Interviewer: One glutamate on the target, a SUF system NifU family Fe-S cluster assembly protein from an Elusimicrobiota bacterium, is ringed by arginines from a 63-residue minibinder.

The target sequence is MGAFEEDLYRDVILDHFKNPRNKGVVNSPDIELTGANPFCGDEIQITAKLAGEKIQDLRINPNGCAISQASASMMAEALEGQSINEIKSRIQLFRNKMLSNGTDSWPEAMEDMESLEGVKKYPVRVKCAVLAWNTLSEGLAEYAIKGAGNKVALRHVEGE

The starting binder is VIRFSRLGRRLARFYLRRMLRRRGIDPPAIMPELEDDEDLFKAMRRHLGPEDVRRIMELVRRV

Backbone model:
Amino acid sequence: MGAFEEDLYRDVILDHFKNPRNKGVVNSPDIELTGANPFCGDEIQITAKLAGEKIQDLRINPNGCAISQASASMMAEALEGQSINEIKSRIQLFRNKMLSNGTDSWPEAMEDMESLEGVKKYPVRVKCAVLAWNTLSEGLAEYAIKGAGNKVALRHVEGE
Amino acid sequence: VIRFSRLGRRLARFYLRRMLRRRGIDPPAIMPELEDDEDLFKAMRRHLGPEDVRRIMELVRRV
């Protein structure tokens, strides 16, 4: 059962890796982020356009392992079109589930991310899974500091 | 009576969303309306072919 379940979750991950959602770059973005994970060599570019309190267009351009690329795809699908407050809440939920053994159930909007729980037994792979989410989290924190109407550009480096 | 395990439901929903996208149907237009396993199974039958439904049901019953 465990091995069969893992095979099915692998299919979800592979679908996101082979068919990435929202891949690309937003033209003239309000938020432009790069993230790097020196432990596995993964990189990501995230660009976003805002409309009021919502992310109107969210694009990911990952380069790295299948876990980091699939996680970025899942993130983009779950967060596009959502308000900044909802996005912060979903990022916190993801981080709690992946980094802190949170027990909350995955909401329907984030259900594909259940497939990533298996990487928690491999600490290096957890860093792959969180790269896009930590990169976006840091970018949104900077956006809040600079205020609406200001462009955010930053680089995130995944720590130990 | 159609009943899925927790994992089976997640996977059935995943495959339905994948097939909706292949048909050009935006999953957020459909998926929020699927409140229970019966609704989900009806949506699978409505939007997928019988062979696809059969294949998905074989997979999700194993979990």

What surrounds that glutamate?

Designer: It is Glu111, in a largely helical, acidic surface. The binder's first helix presents Arg10, Arg13 and Arg17 to it, while Leu7, Leu11 and Phe14 meet a more hydrophobic stretch nearby. Every structure and outcome here comes from computation, with nothing measured. Each mutant is built on and compared with the reference, the best design so far.

Interviewer: With Arg6→Met/Arg21→Lys, would the binder hold on more firmly?

Designer: No, less firmly, by prediction. In the reference, Arg6 forms a salt bridge with target Glu114, and Arg21 with Glu77. Methionine gives up the charge and lysine shortens the reach, but the mutant has no reliable pose and neither mutation can be singled out.

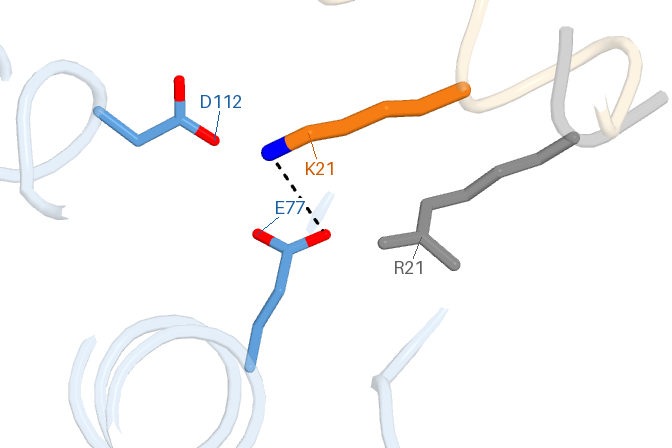
Arg21→Lys near Glu77 and Asp112, with the old side chain gray, the new one orange and target residues blue. Dashes in these pictures mark polar contacts in a single prediction; only those that persist from model to model count as bonds in the text.

Interviewer: Is Arg13→Leu a gain-of-affinity mutation?

Designer: No, predicted affinity falls. Arg13 lies against target Glu108 and Glu111 and pairs with both charges. Leucine cannot form salt bridges, which may be why the binder's placement becomes uncertain.

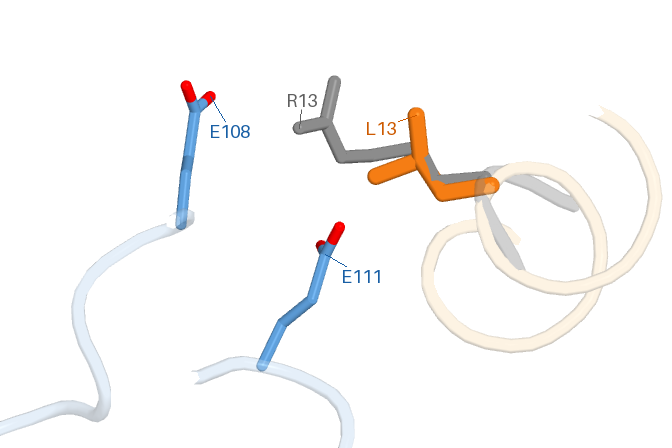
Arg13→Leu laid onto the reference pose, beside Glu108 and Glu111.

Interviewer: I only have budget for improvements. Does Arg10→Ile/Arg13→Tyr qualify?

Designer: It doesn't; computed binding drops sharply. Arg10 bridges target Glu111 and Glu114 and hydrogen-bonds to the Trp106 backbone. Losing it along with Arg13 probably leaves too little charge facing the glutamates, and no convincing pose emerges.

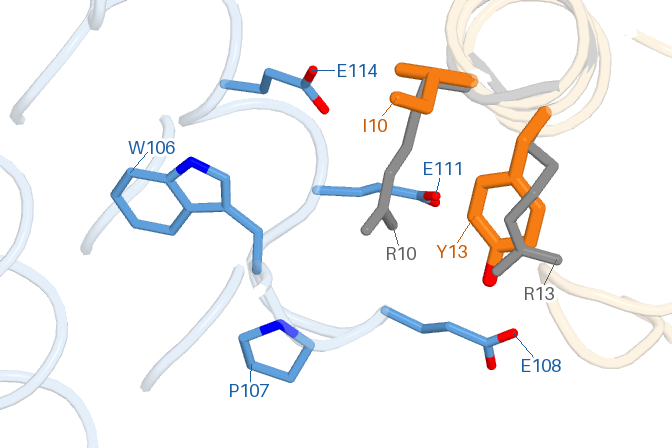
Arg10→Ile/Arg13→Tyr laid onto the reference pose, near Trp106, Glu108, Glu111 and Glu114.

Interviewer: Tell me plainly whether Arg18→Asn helps or harms.

Designer: Neither, really, in the prediction. The salt bridge to target Asp15 goes, and asparagine only grazes Asp15 and the target's Arg21. Elsewhere, binder Arg9 picks up Glu108 while Leu11 slips off Leu8, so gains and losses may cancel.

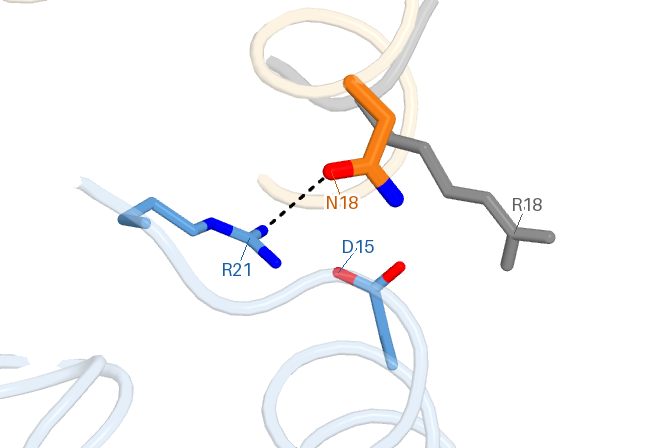
Arg18→Asn beside the target's Asp15 and Arg21.

Interviewer: Might Phe14→Ile bind more poorly?

Designer: Yes, poorer binding is expected. The ring rests on target Val12 and Asp15, whereas the mutant cannot be placed with confidence. Isoleucine is also hydrophobic, so the ring's size and flat shape probably matter.

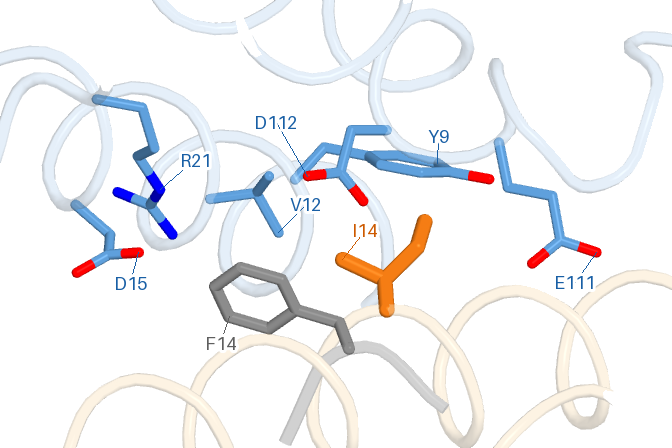
Phe14→Ile near Tyr9, Val12 and Asp15.

Interviewer: Next on my panel, does Arg18→Lys make the binder stick better?

Designer: Yes, predicted binding improves, and this becomes the reference. Lysine only brushes target Asp15, losing the salt bridge, and Leu11 loses its packing on Leu8. However, binder Arg9 pairs with Glu108, and Phe14 extends onto Leu8 and Asp11. Asparagine also brings the Arg9 pairing, so the broader Phe14 contact may be the difference.

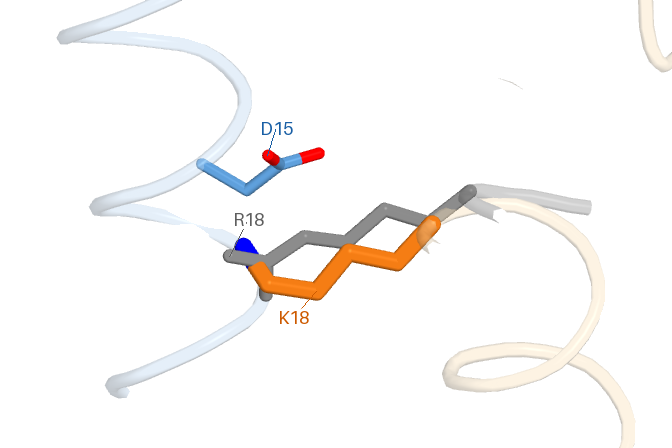
Arg18→Lys beside Asp15.

Interviewer: Would Arg10→Asn give a firmer hold?

Designer: No, a far weaker one is predicted, with no dependable pose. Arg10 now lies along target Glu111, hydrogen-bonds to its backbone and pairs with Glu114. Asparagine may be too small to maintain that contact.

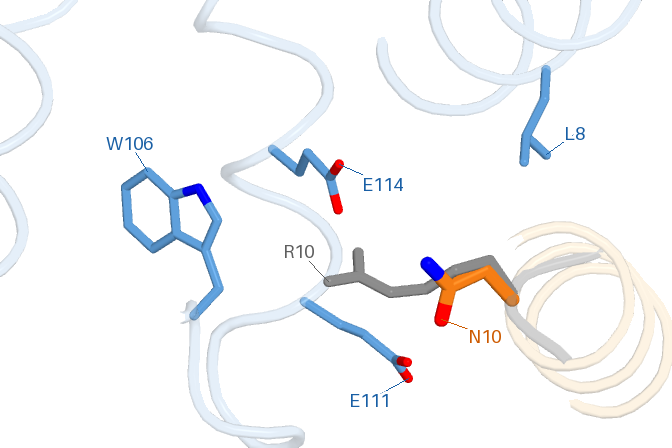
Arg10→Asn laid onto the reference pose, near Trp106, Glu111 and Glu114.

Interviewer: Does Arg10→His gain affinity?

Designer: Yes, modelled affinity improves, making this the reference. Histidine gives up the Glu114 bridge and the backbone bond, but stays against target Glu111 and hydrogen-bonds to Asp112. Binder Arg17 gains Glu77, while Phe14 leaves Leu8. This suggests that a polar side chain large enough to cover Glu111 can serve without a salt bridge.

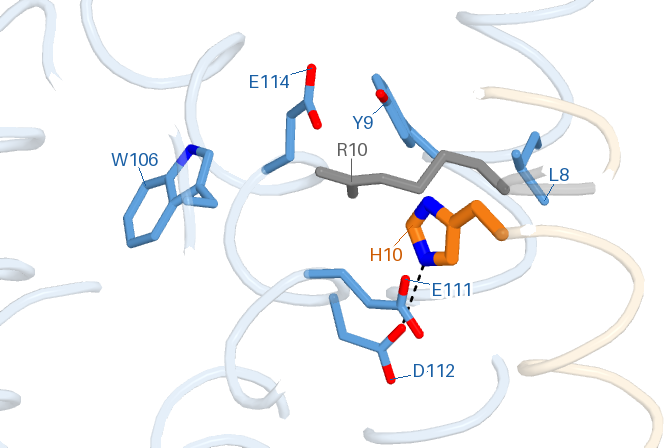
Arg10→His near Glu111, Asp112 and Glu114.

Interviewer: Does Arg13→Leu/Phe14→Tyr earn a place in my budget?

Designer: It doesn't; predicted binding falls steeply and the pose is unresolved. The bridges from Arg13 to target Glu108 and Glu111 are forfeited, and a hydroxyl is added to the ring that sits on Asp11, Val12 and Asp15. Leucine is unfavorable alone in the starting design, so tyrosine's share is unclear.

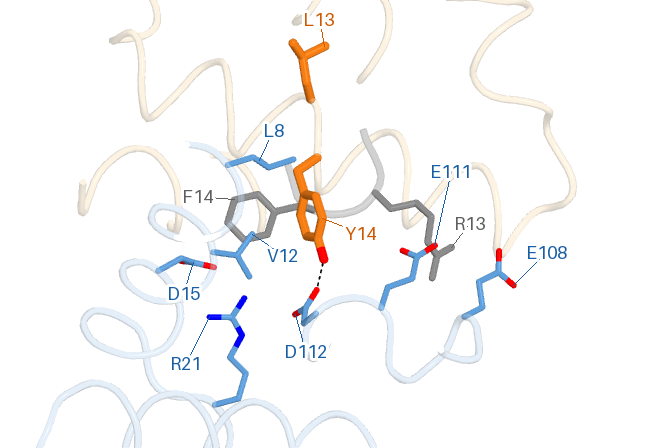
Arg13→Leu/Phe14→Tyr near Val12, Asp15, Glu108 and Glu111.

Interviewer: Does His10→Arg/Pro28→Lys help or harm?

Designer: It helps, by prediction, and both mutations enter the reference. Arg10 keeps the packing on target Glu111 and trades the Asp112 hydrogen bond for one to the Glu111 backbone. In the second helix, where proline has no lasting contact, Lys28 lies against Glu77 and bonds to its backbone. The Arg9–Glu108 and Arg17–Glu77 bridges disappear. The new foothold is a plausible benefit, but the credit belongs to the pair.

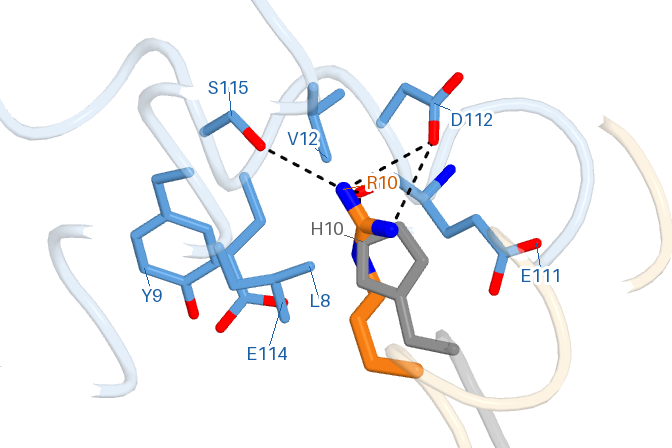
His10→Arg near Glu111, Asp112 and Glu114.

Interviewer: Should I expect poorer binding from Arg13→His/Arg21→Tyr?

Designer: Yes, much poorer binding is expected, and no trustworthy pose appears. The two arginines supply bridges to target Glu108, Glu111 and Glu77. Mostly neutral rings are unlikely to replace them, though the two losses cannot be separated.

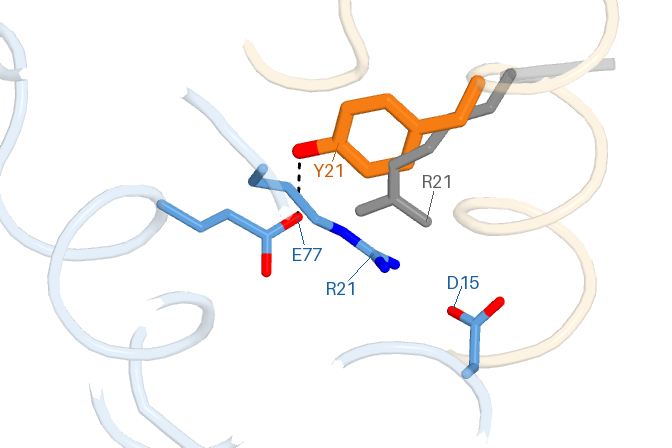
Arg21→Tyr near the target's Asp15, Arg21 and Glu77.

Interviewer: Does Leu20→Ala make it stick better?

Designer: No, computed binding worsens. Neither side chain keeps contact with the target, so the interface doesn't explain it. Leucine may support the binder's own fold.

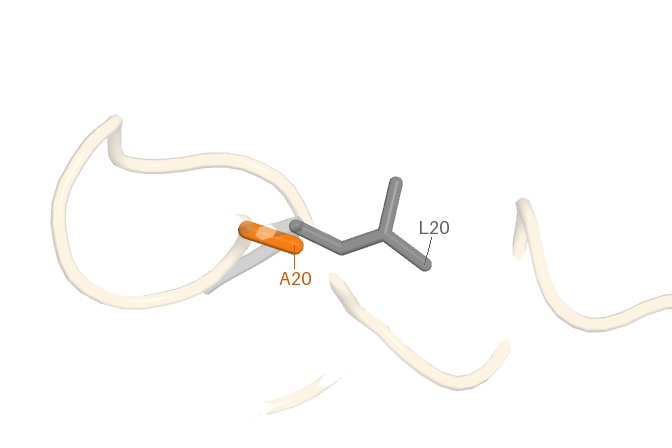
Leu20→Ala, with no target residue close enough to draw.

Interviewer: Would the binder grip more firmly with Leu7→Ala?

Designer: No, the predicted grip is looser. Leucine nestles against target Glu5 and Leu8, while alanine meets only Phe4. Binder Lys18 gains a bridge to Asp15, apparently too little to offset the lost hydrophobic bulk.

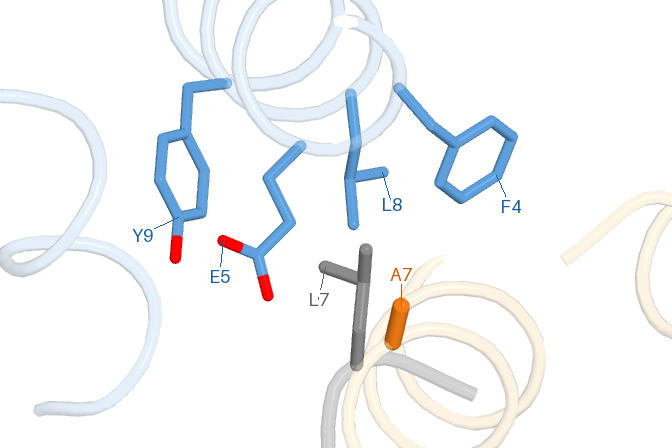
Leu7→Ala among Phe4, Glu5, Leu8 and Tyr9.

Interviewer: Is there affinity to gain from Arg21→Ile?

Designer: No, predicted affinity drops greatly. The binder's Arg21 sits near the target's own Arg21, a possible repulsion, but it also bridges Glu77. Isoleucine removes both interactions and scarcely reaches the target's arginine. Even with binder Lys28 gaining Glu80, the lost bridge seems to outweigh any relief.

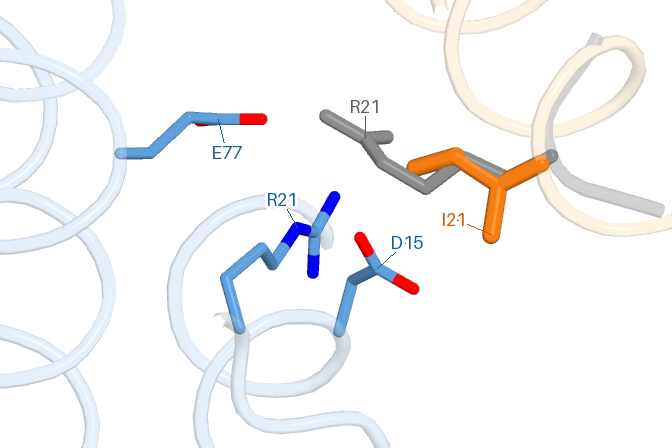
Arg21→Ile near the target's Asp15, Arg21 and Glu77.

Interviewer: On the same budget, does Leu11→Ile qualify?

Designer: It qualifies; modelled binding goes up, and it joins the reference. Leucine by now only skims target Leu8, whereas isoleucine sits against it. The two are equal in size, so branching nearer the backbone probably gives the better fit.

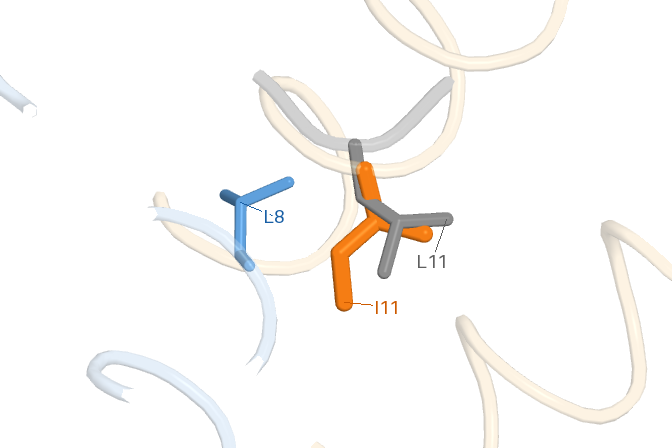
Leu11→Ile beside Leu8.

Interviewer: Plainly, is Phe41→Tyr a help or a harm?

Designer: Neither, as computed. This position in the third helix has no persistent target contact with either ring, and the hydroxyl appears tolerated. The reference keeps phenylalanine.

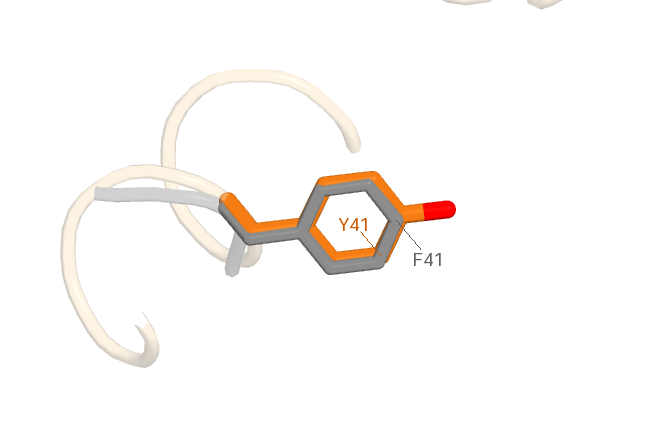
Phe41→Tyr, with no target residue within drawing range.

Interviewer: Might Tyr15→Asp weaken binding?

Designer: Yes, weaker binding is expected. Binder Tyr15 hydrogen-bonds to target Asp11, and aspartate loses that contact. It is shorter and brings negative charge toward an acidic surface, and either could contribute.

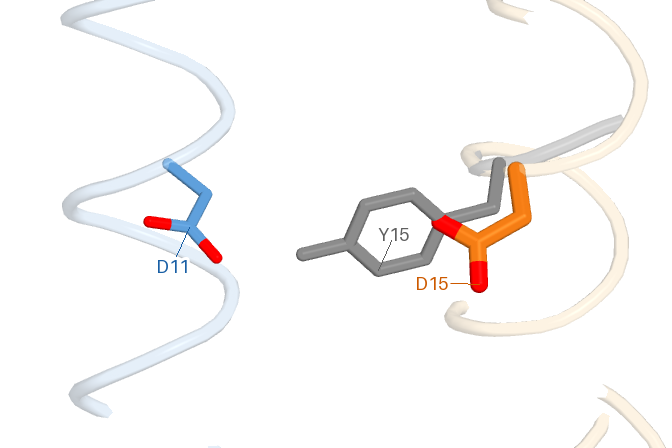
Tyr15→Asp near Asp11.

Interviewer: Does Gly49→Ser make the binder stick better?

Designer: No, predicted binding stays roughly where it is. Neither residue in this loop engages the target steadily, and the reference keeps glycine.

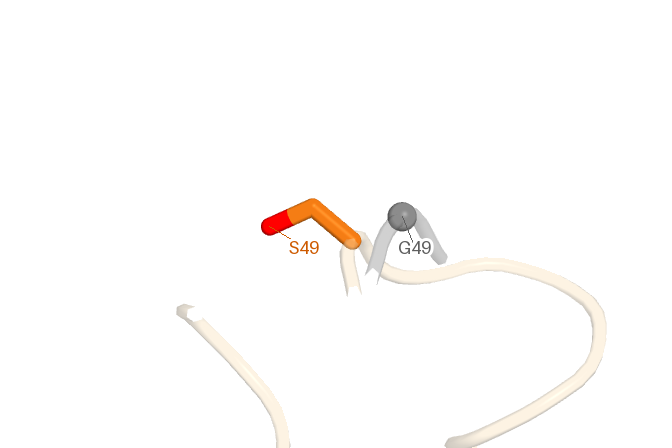
Gly49→Ser, with no target residue near enough to show.

Interviewer: Which design comes out best overall?

Designer: The one carrying Leu11→Ile/Arg18→Lys/Pro28→Lys, with position 10 back at arginine. It is predicted to bind far better than the start, with a confidently modelled interface.

Its sequence is VIRFSRLGRRIARFYLRKMLRRRGIDPKAIMPELEDDEDLFKAMRRHLGPEDVRRIMELVRRV

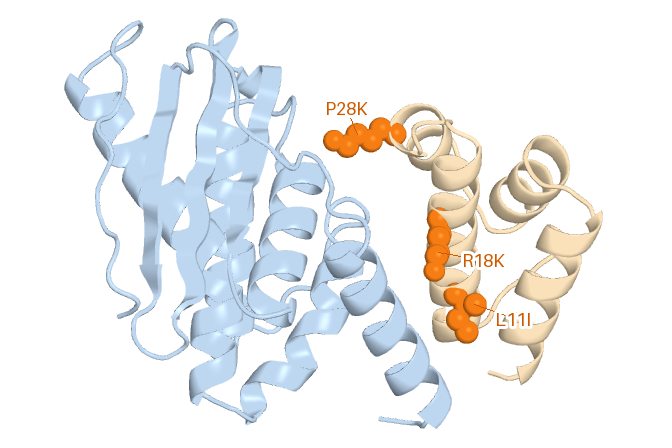
The final complex, target pale blue and binder pale orange, with side chains that differ from the start as orange spheres.

Interviewer: What does this target want from a binder?

Designer: The predictions favor a helix offering long, positive side chains to the acidic surface. Binder Arg13 pairs with Glu108 and Glu111, and Arg21 with Glu77. Position 10 needs to cover Glu111, which arginine and histidine do. Arg6 reaches Glu5 and Glu114, Arg17 reaches Glu111 and Asp112, and Lys28 meets Glu77, though none of those three is tested alone. Position 18 favors lysine, with no need for a salt bridge.

Alongside the charges, the predictions favor closely fitted hydrophobic groups: Leu7 against target Phe4 and Glu5, Ile11 against Leu8, and Phe14 across Leu8, Asp11, Val12 and Asp15. Binder Tyr15 adds a hydrogen bond to Asp11, and Arg62 rests on Phe4.

They disfavor aliphatic replacements at binder positions 13 and 21, asparagine at 10, isoleucine at 14, aspartate at 15, and trimming Leu7 or Leu20 to alanine, even though Leu20 makes no steady contact with the target.